Fitting a minibinder to a bacterial ribosomal-protein-alanine N-acetyltransferase

The chemical problem here is that greasy and charged groups sit side by side. This site on bacterial ribosomal-protein-alanine N-acetyltransferase mixes aromatic rings and leucines with arginines and carboxylates, so a binder has to cover nonpolar surface without stranding charges. All structures and binding effects below, however plausible, are predictions and not measurements.

Target sequence: MSIIWPIRKKVTQNKKTALLKNGEILILRRMELDDLPTIVELEHLIFPDPWSEDNFRHEITQNQFCLALVAEWQGEIVGYVISWLLGDEIRIANIAVSPLYRRLGIGKILLNTILDEGWQHGGRRAFLEVRRSNLAAIALYQKYGFRKVGVRKKYYRNGEDAILMEKQLSPDSENS

Starting binder: DEEEERELIETLKYIAENFGPDDVLAFIRANGGVSDETFAEFIREALEWVDRNPDISREEEEAFYRELLRIQAELAR

Modelled complex:
């Protein structure tokens, strides 16, 4: 018998909601093909070495161990996250918040939501890479239980190092 | 048998390092499968190897992860 950890697609009526710092409702839902034009625009705005549209399309159509979420506020996509479940490890491959909607807690909500869902699919440890220069993101990740466990030299195309960070997951208390 | 499991994991690592995902899959099928625990340990050790590699680029790491994901997907069918 096999207990291989396939991520199952969820119907959009299983949307989650969260409260932004300004009191408004954020919707978390699965990334869909129709989202990709907007996602690619955000990706190019946010990252100097963006994923291609084909990368996103491959992940949401071909990778059954991909969990891909978007965050919506008032009908607009304001952030997204992609993770991979490899064995019992959740590898966060891409996480982004629109620069227009920073400081509302969207990054925290995306992170917590993807980790909670990964846990439900058998994830027990989470890993991410973050640019060494992104002190705000490093501080955020440390606040939510990640710790530095390594360095990737010249990991990014511009030659910047990445900090590898790890979090041990637990049910309910530290992920929410 | 714990010694057999360790030998399987070492064999899987050797094949992954020197051949490709189709060869890993072919070996697993010829072996009559592997337990979920053995496979999870193989994945854990492969990921630890990547984590200890300070000179891996984002593109190389993503390619490696995609190979592991493909093996995982084939075994989940």
């Amino acid at each position: 018998m096999s207990i291989i950890w396939p991520i199952r697609k969820k119907v959009t009526q299983n949307k989650k909601t969260a409260l932004l710092k300004n009191g408004e409702i954020l919707i978390l839902r699965r990334m869909e093909l129709d989202d990709l034009p907007t996602i690619v625009e955000l990706e190019h705005l946010i990252f100097p070495d963006p994923w291609s549209e084909d990368n996103f399309r491959h992940e949401i159509t071909q990778n059954q161990f991909c969990l891909a979420l978007v965050a919506e506020w008032q009908g607009e996509i304001v952030g997204y996250v992609i993770s991979w479940l490899l064995g019992d490890e959740i590898r966060i491959a891409n996480i982004a918040v629109s620069p227009l909607y920073r400081r509302l807690g969207i990054g925290k909500i995306l992170l917590n939501t993807i980790l909670d869902e990964g846990w439900q699919h058998g994830g027990r440890r989470a890993f991410l890479e973050v640019r060494r220069s992104n002190l705000a993101a490093i501080a955020l990740y440390q606040k939510y239980g990640f710790r530095k466990v390594g360095v990737r030299k010249k990991y990014y195309r511009n030659g910047e190092d990445a900090i590898l960070m790890e979090k041990q997951l637990s049910p309910d208390s530290e992920n929410s | 048998d714990e010694e057999e499991e360790r030998e399987l994991i070492e064999t899987l690592k050797y094949i992954a390092e020197n051949f490709g995902p189709d060869d890993v899959l072919a070996f697993i099928r010829a072996n009559g499968g592997v337990s979920d625990e053995t496979f999870a340990e193989f994945i854990r050790e492969a990921l630890e190897w990547v984590d200890r590699n300070p000179d891996i680029s984002r593109e190389e790491e993503e390619a490696f992860y995609r190979e592991l994901l493909r093996i995982q997907a084939e075994l989940a069918r």

The binder works mainly through its third and fourth helices. Each mutant is compared with the reference, meaning the best design so far, and its changes are kept only if it becomes the new reference.

According to the prediction, D51W with S57L and L75M makes the binder worse at holding the target. In helix 3, D51 forms salt bridges with target R91 and R152, which tryptophan cannot do. That is a plausible cause, but the mutant has no reliable placement to inspect.

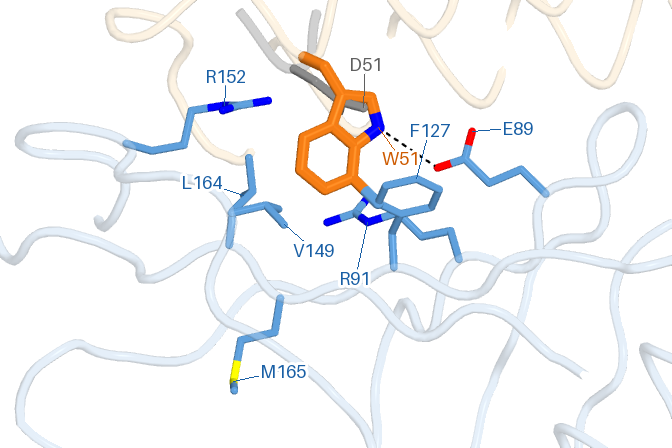
D51W near target E89, R91 and R152, with the old side chain gray, the new one orange and target residues blue. In every panel, a dashed line is a polar contact in that particular model; the description keeps to bonds found in a majority of the models.

For E59T with A73F, the computed outcome is strongly negative for binding. In helix 4, binder E59 pairs with target R157 and A73 rests against target Q64. Lost charge or added bulk could be responsible, and the modeled complex is too uncertain to decide.

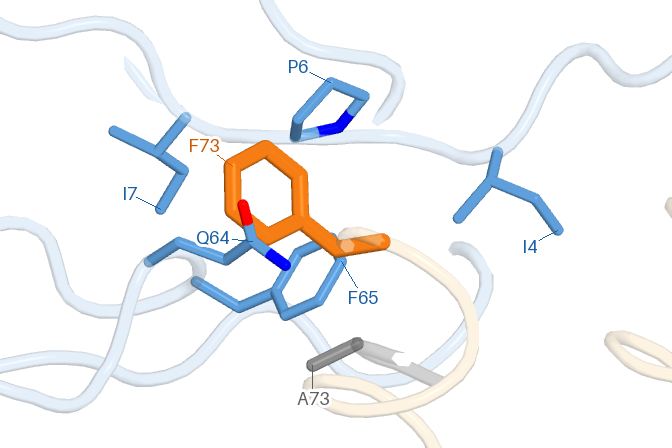
A73F, overlaid on the earlier pose, near target Q64 and F65.

Modeled next are S57T and Y65K, which appear to enhance binding. Loop residue 57 only grazes the target either way. In helix 4, K65 keeps the tyrosine's contacts with target W84, L86 and R91, trading a hydrogen bond to R91 for a salt bridge with target E129. Lysine's greasy stem and charged tip probably suit this mixed patch, despite the nearby positive R91. This becomes the reference.

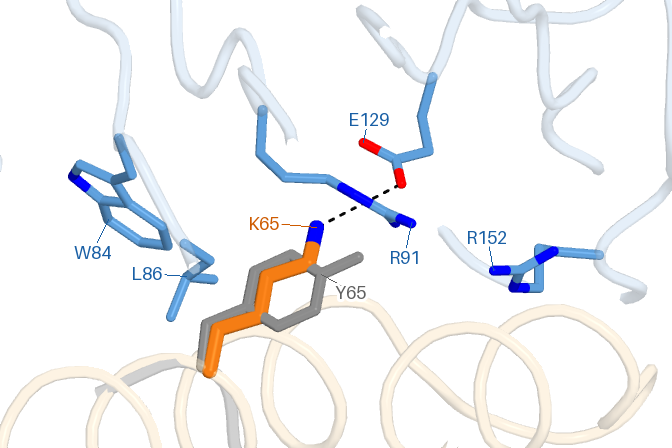
Y65K among target W84, L86, R91 and E129.

As for Q72F with A73N, the binder ends up with weaker predicted binding. Q72, late in helix 4, hydrogen-bonds to the backbone of target L85 and G87, which phenylalanine cannot do. N73 finds the backbone of target Q62, but the binder moves and its L47 leaves target L86 and E89.

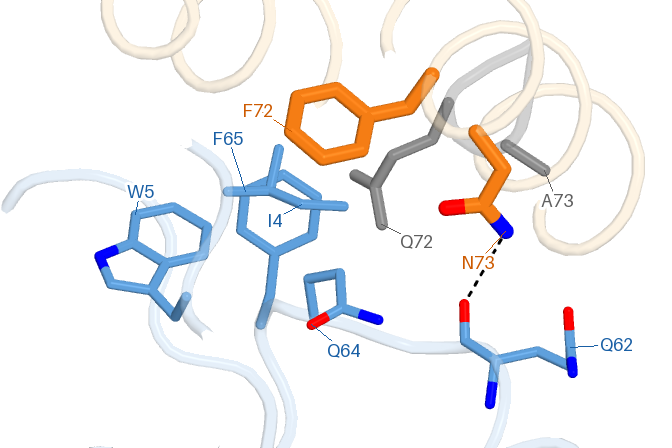
Q72F and A73N near target Q62, Q64 and F65, with the old binder overlaid on the new pose.

The prediction for I43V, E62D and Q72E together is a much poorer hold, with no trustworthy complex. Valine offers less surface to target L86, aspartate has less reach toward target W51, and glutamate lacks the amide hydrogens of Q72. Any of these could matter.

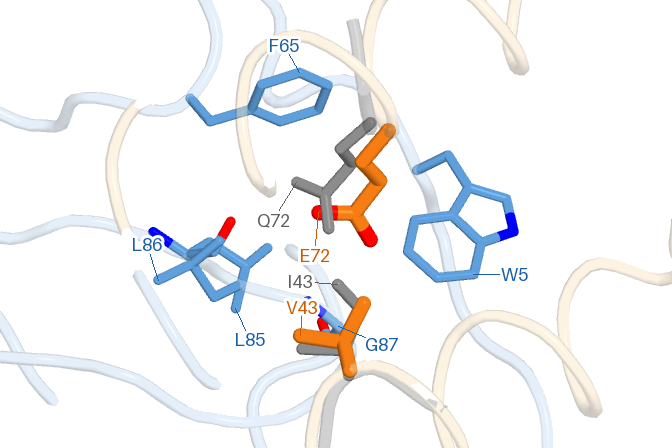
Q72E and I43V, overlaid on the earlier pose, near target F65, L85, L86 and G87.

Computed against the reference, D51Q with K65Y and A73T is strongly negative for binding. Q51 hydrogen-bonds to target E89 but gives up the salt bridges to target R91 and R152, while Y65 loses the one to target E129. T73 touches target Q64 instead of F65. The lost charge pairs are the likeliest explanation.

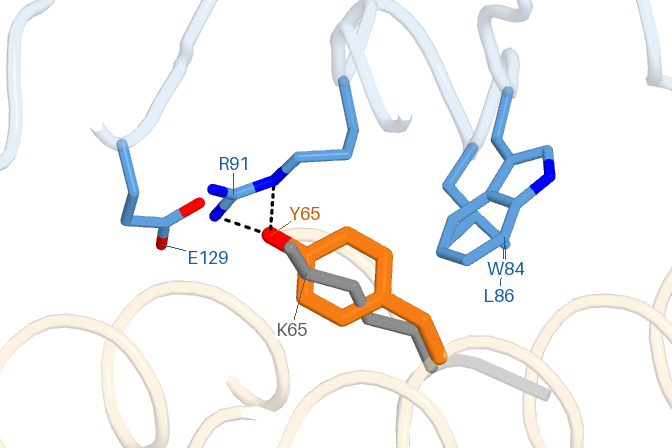
K65Y beside target W84, L86, R91 and E129.

D1G, A40G and E62N are modeled together and appear to improve binding. Residue 1 stays off the interface, and G40 loses alanine's contact with target W5. In helix 4, N62 still lies against target W84 but drops the hydrogen bond to target W51. A neutral amide may be cheaper to bury than a carboxylate, though the contacts show no obvious gain. This is the new reference.

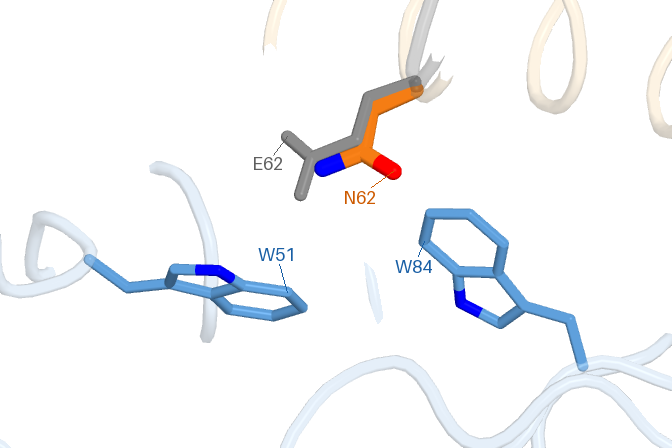
E62N beside target W51 and W84.

With D36R and I56V, the binder is expected to bind about as well as before. R36 in helix 3 reaches target W5, and V56 in the loop touches target R152 just as isoleucine does. The added contact brings no evident benefit.

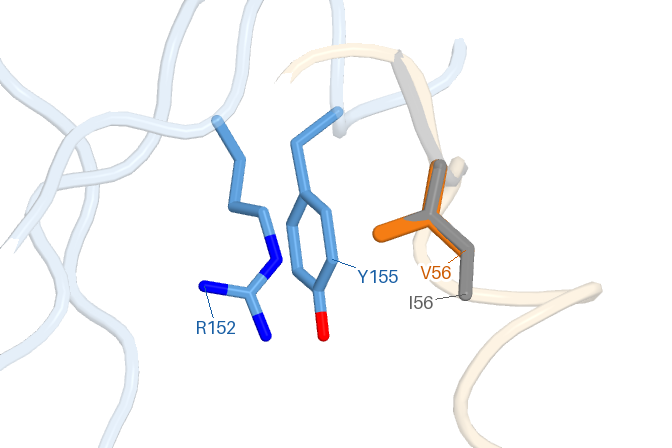
I56V near target R152 and Y155.

According to the prediction, D36M with I43L and E61Y makes the binder far worse at holding the target. M36 and L43 both reach target F65, but Y61 in helix 4 forfeits salt bridges to target R91 and R152. The binder repositions, pulling its L47 off target L86 and E89. Poorly accommodated bulk may be the trouble.

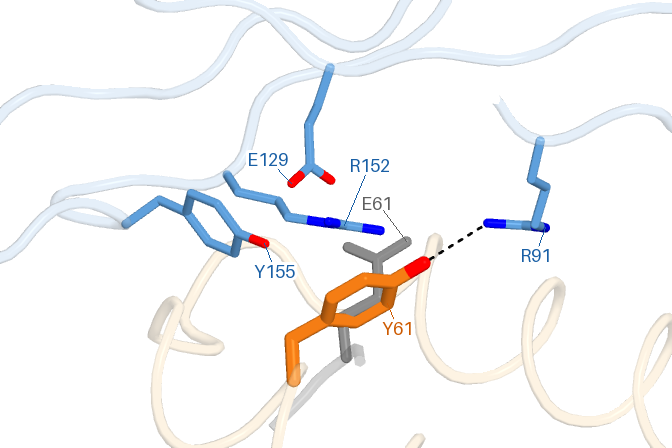
E61Y among target R91, E129, R152 and Y155.

For D51S alone, the computed effect on binding is strongly negative, and the binder cannot be placed with confidence. Serine is short and neutral, so it cannot replace the salt bridges to target R91 and R152. Together with the tryptophan and glutamine mutants, this suggests the carboxylate matters.

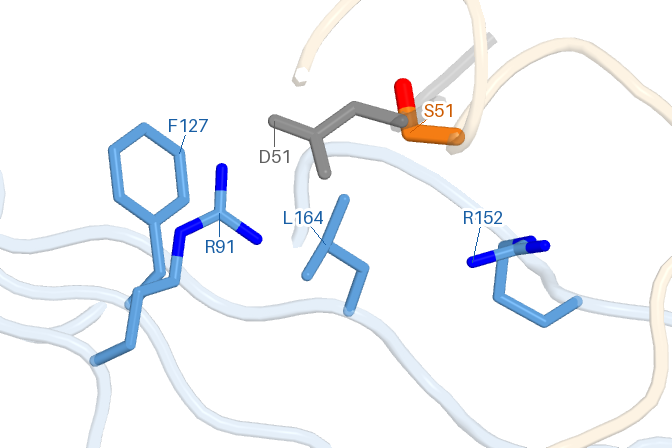
D51S near target R91, F127, R152 and L164.

In the model, I56V with K65M and R66D appears to impair binding severely. M65 keeps lysine's packing but cannot pair with target E129. D66 loses arginine's contacts with target E59 and W84. Since I56V was tolerated earlier, the two helix 4 changes are the stronger suspects.

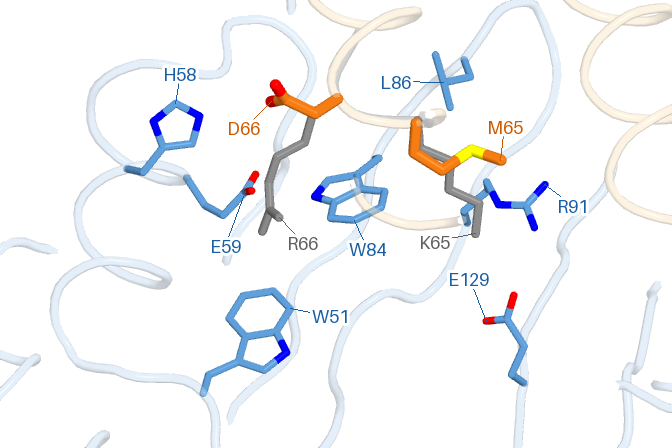
K65M and R66D near target H58, E59, W84 and E129.

As for E61T, the binder ends up with better predicted binding. Glutamate pairs with target R91 and R152 but also sits near the negative target E129. Threonine hydrogen-bonds to R152 and stays against target Y155, although binder D51 loses its own salt bridge to R152. Relieving repulsion with a small polar group may outweigh the lost pairs. This becomes the reference.

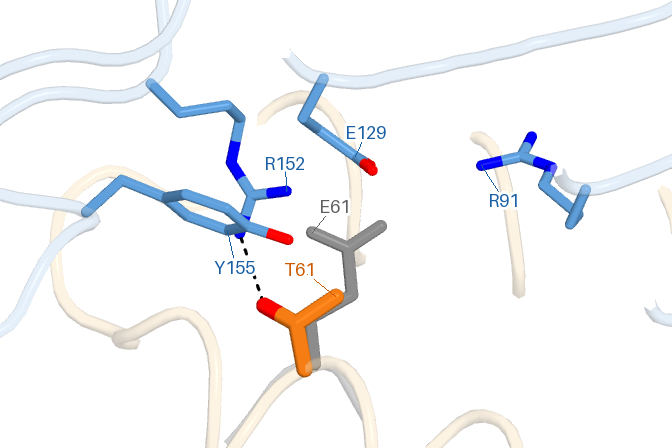
E61T among target R91, E129, R152 and Y155.

The prediction for T61V with R77Q is a far weaker hold, with no dependable pose. Terminal R77 has no lasting contact with the target. Valine matches threonine's shape but lacks its hydroxyl, so losing the hydrogen bond to target R152 is the likelier cause.

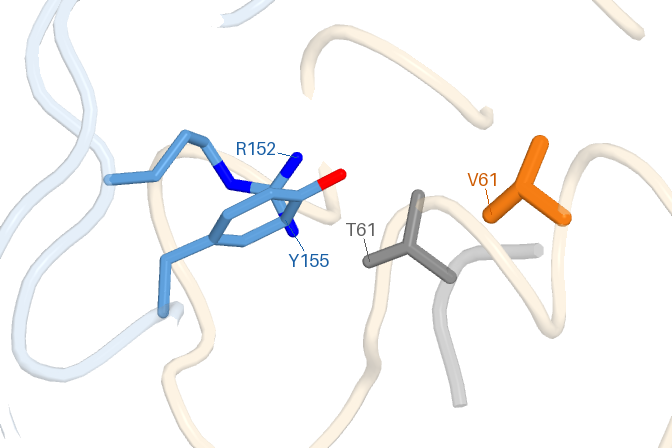
T61V, overlaid on the earlier pose, near target R152 and Y155.

The computed outcome of R58K, L69A and A76L, all in helix 4, is negative for binding. K58 keeps the salt bridge to target D49 and the contacts with target Y155 and Y156, but loses a hydrogen bond to the D49 backbone. A69 largely withdraws from target F65, W84 and L86, while L76 reaches target P6 and F65.

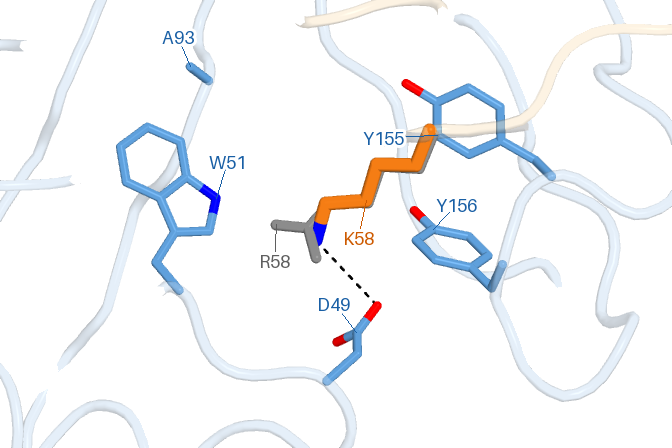
R58K near target D49, Y155 and Y156.

Modeled alone, A76L appears to leave binding unaffected. Leucine makes fuller contact with target F65 than alanine does, but this end of the helix seems too peripheral to profit.

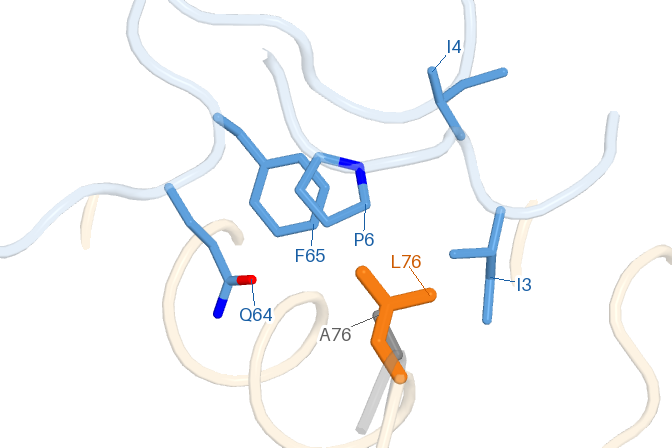
A76L near target P6, Q64 and F65.

With R66Q, the binder ends up binding much worse in the prediction. Glutamine still hydrogen-bonds to target E59, but the salt bridge and the contact with target W84 are gone. Arginine's charge and length probably both count.

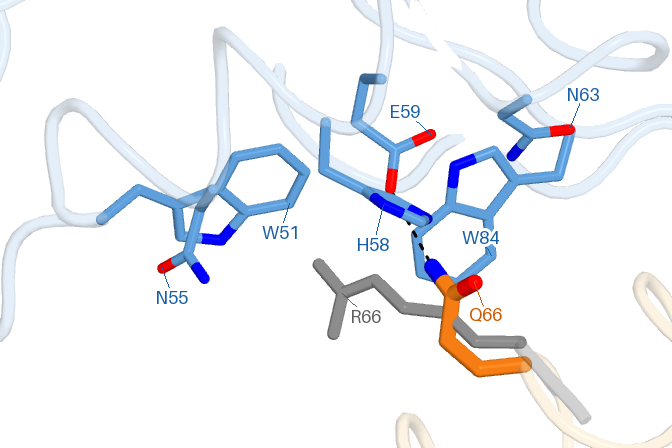
R66Q near target E59 and W84.

According to the prediction, V50I with R70E makes the binder no better or worse at holding the target. Binder residue 50 hydrogen-bonds to target R152 through backbone, which survives the swap, and residue 70 stays clear of the target.

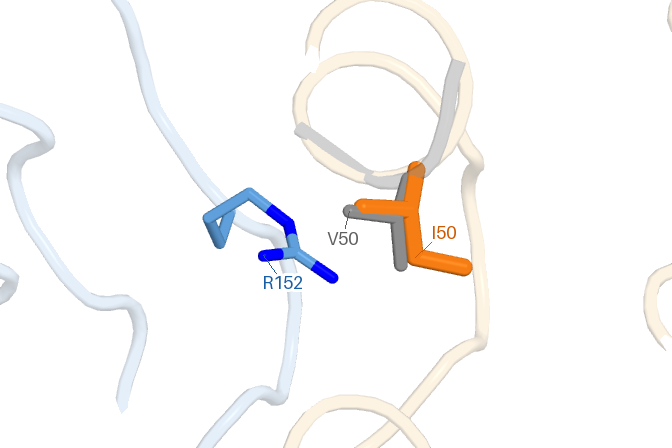
V50I beside target R152.

For L69A alone, the computed outcome is negative for binding. Leucine fills the space between target F65, W84 and L86, where alanine makes only glancing contact. This lost packing could also account for the decline of the earlier mutant containing L69A.

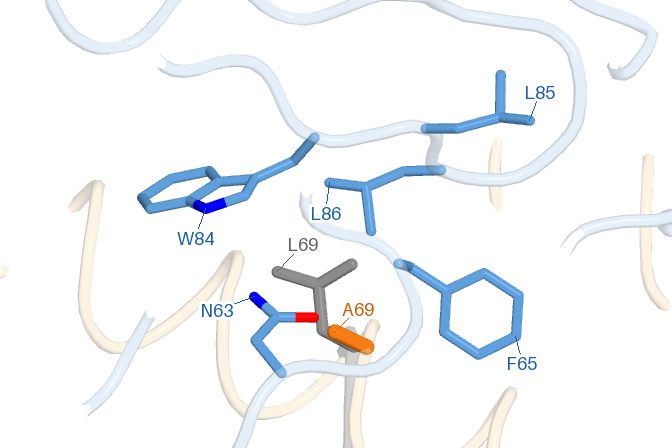
L69A among target F65, W84 and L86.

The best design overall is the reference established by E61T. It carries D1G, A40G, S57T, E61T, E62N and Y65K, and is predicted to bind far better than the start, with a confidently modeled interface.

Final binder: GEEEERELIETLKYIAENFGPDDVLAFIRANGGVSDETFGEFIREALEWVDRNPDITREETNAFKRELLRIQAELAR

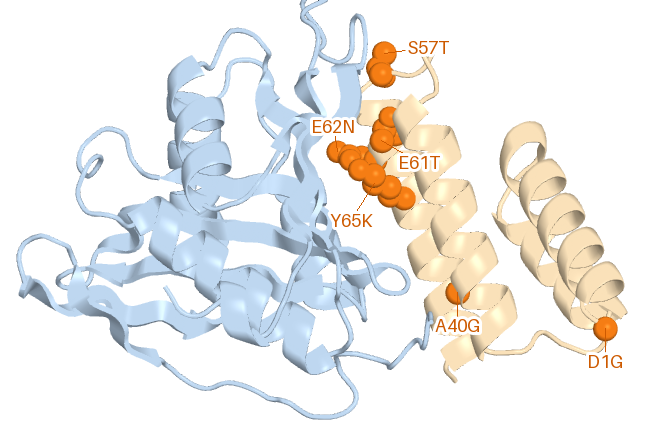
The final complex, with the target pale blue, the binder pale orange and side chains that differ from the start shown as orange spheres.

The predictions favor a nonpolar center surrounded by well-matched polar groups. Binder I43, L47 and L69 cover target L86, with L69 also meeting target F65 and W84. Around them, the target appears to want a carboxylate at binder position 51 for its R91, arginine at 66 for its E59 and W84, and a small hydroxyl side chain at 61 for its R152. These preferences and leucine at 69 are backed by single changes.

Less directly, the predictions support binder K65 reaching target E129, a neutral N62 against target W84, and Q72 bonding to the target backbone. Binder R58 and E59, paired with target D49 and R157, are also worth keeping. Avoid neutralizing binder positions 51, 65 or 66, shrinking 69, or making 61 bulky or purely nonpolar. Extra contact at the edges, as at binder positions 36 and 76, brings no predicted gain.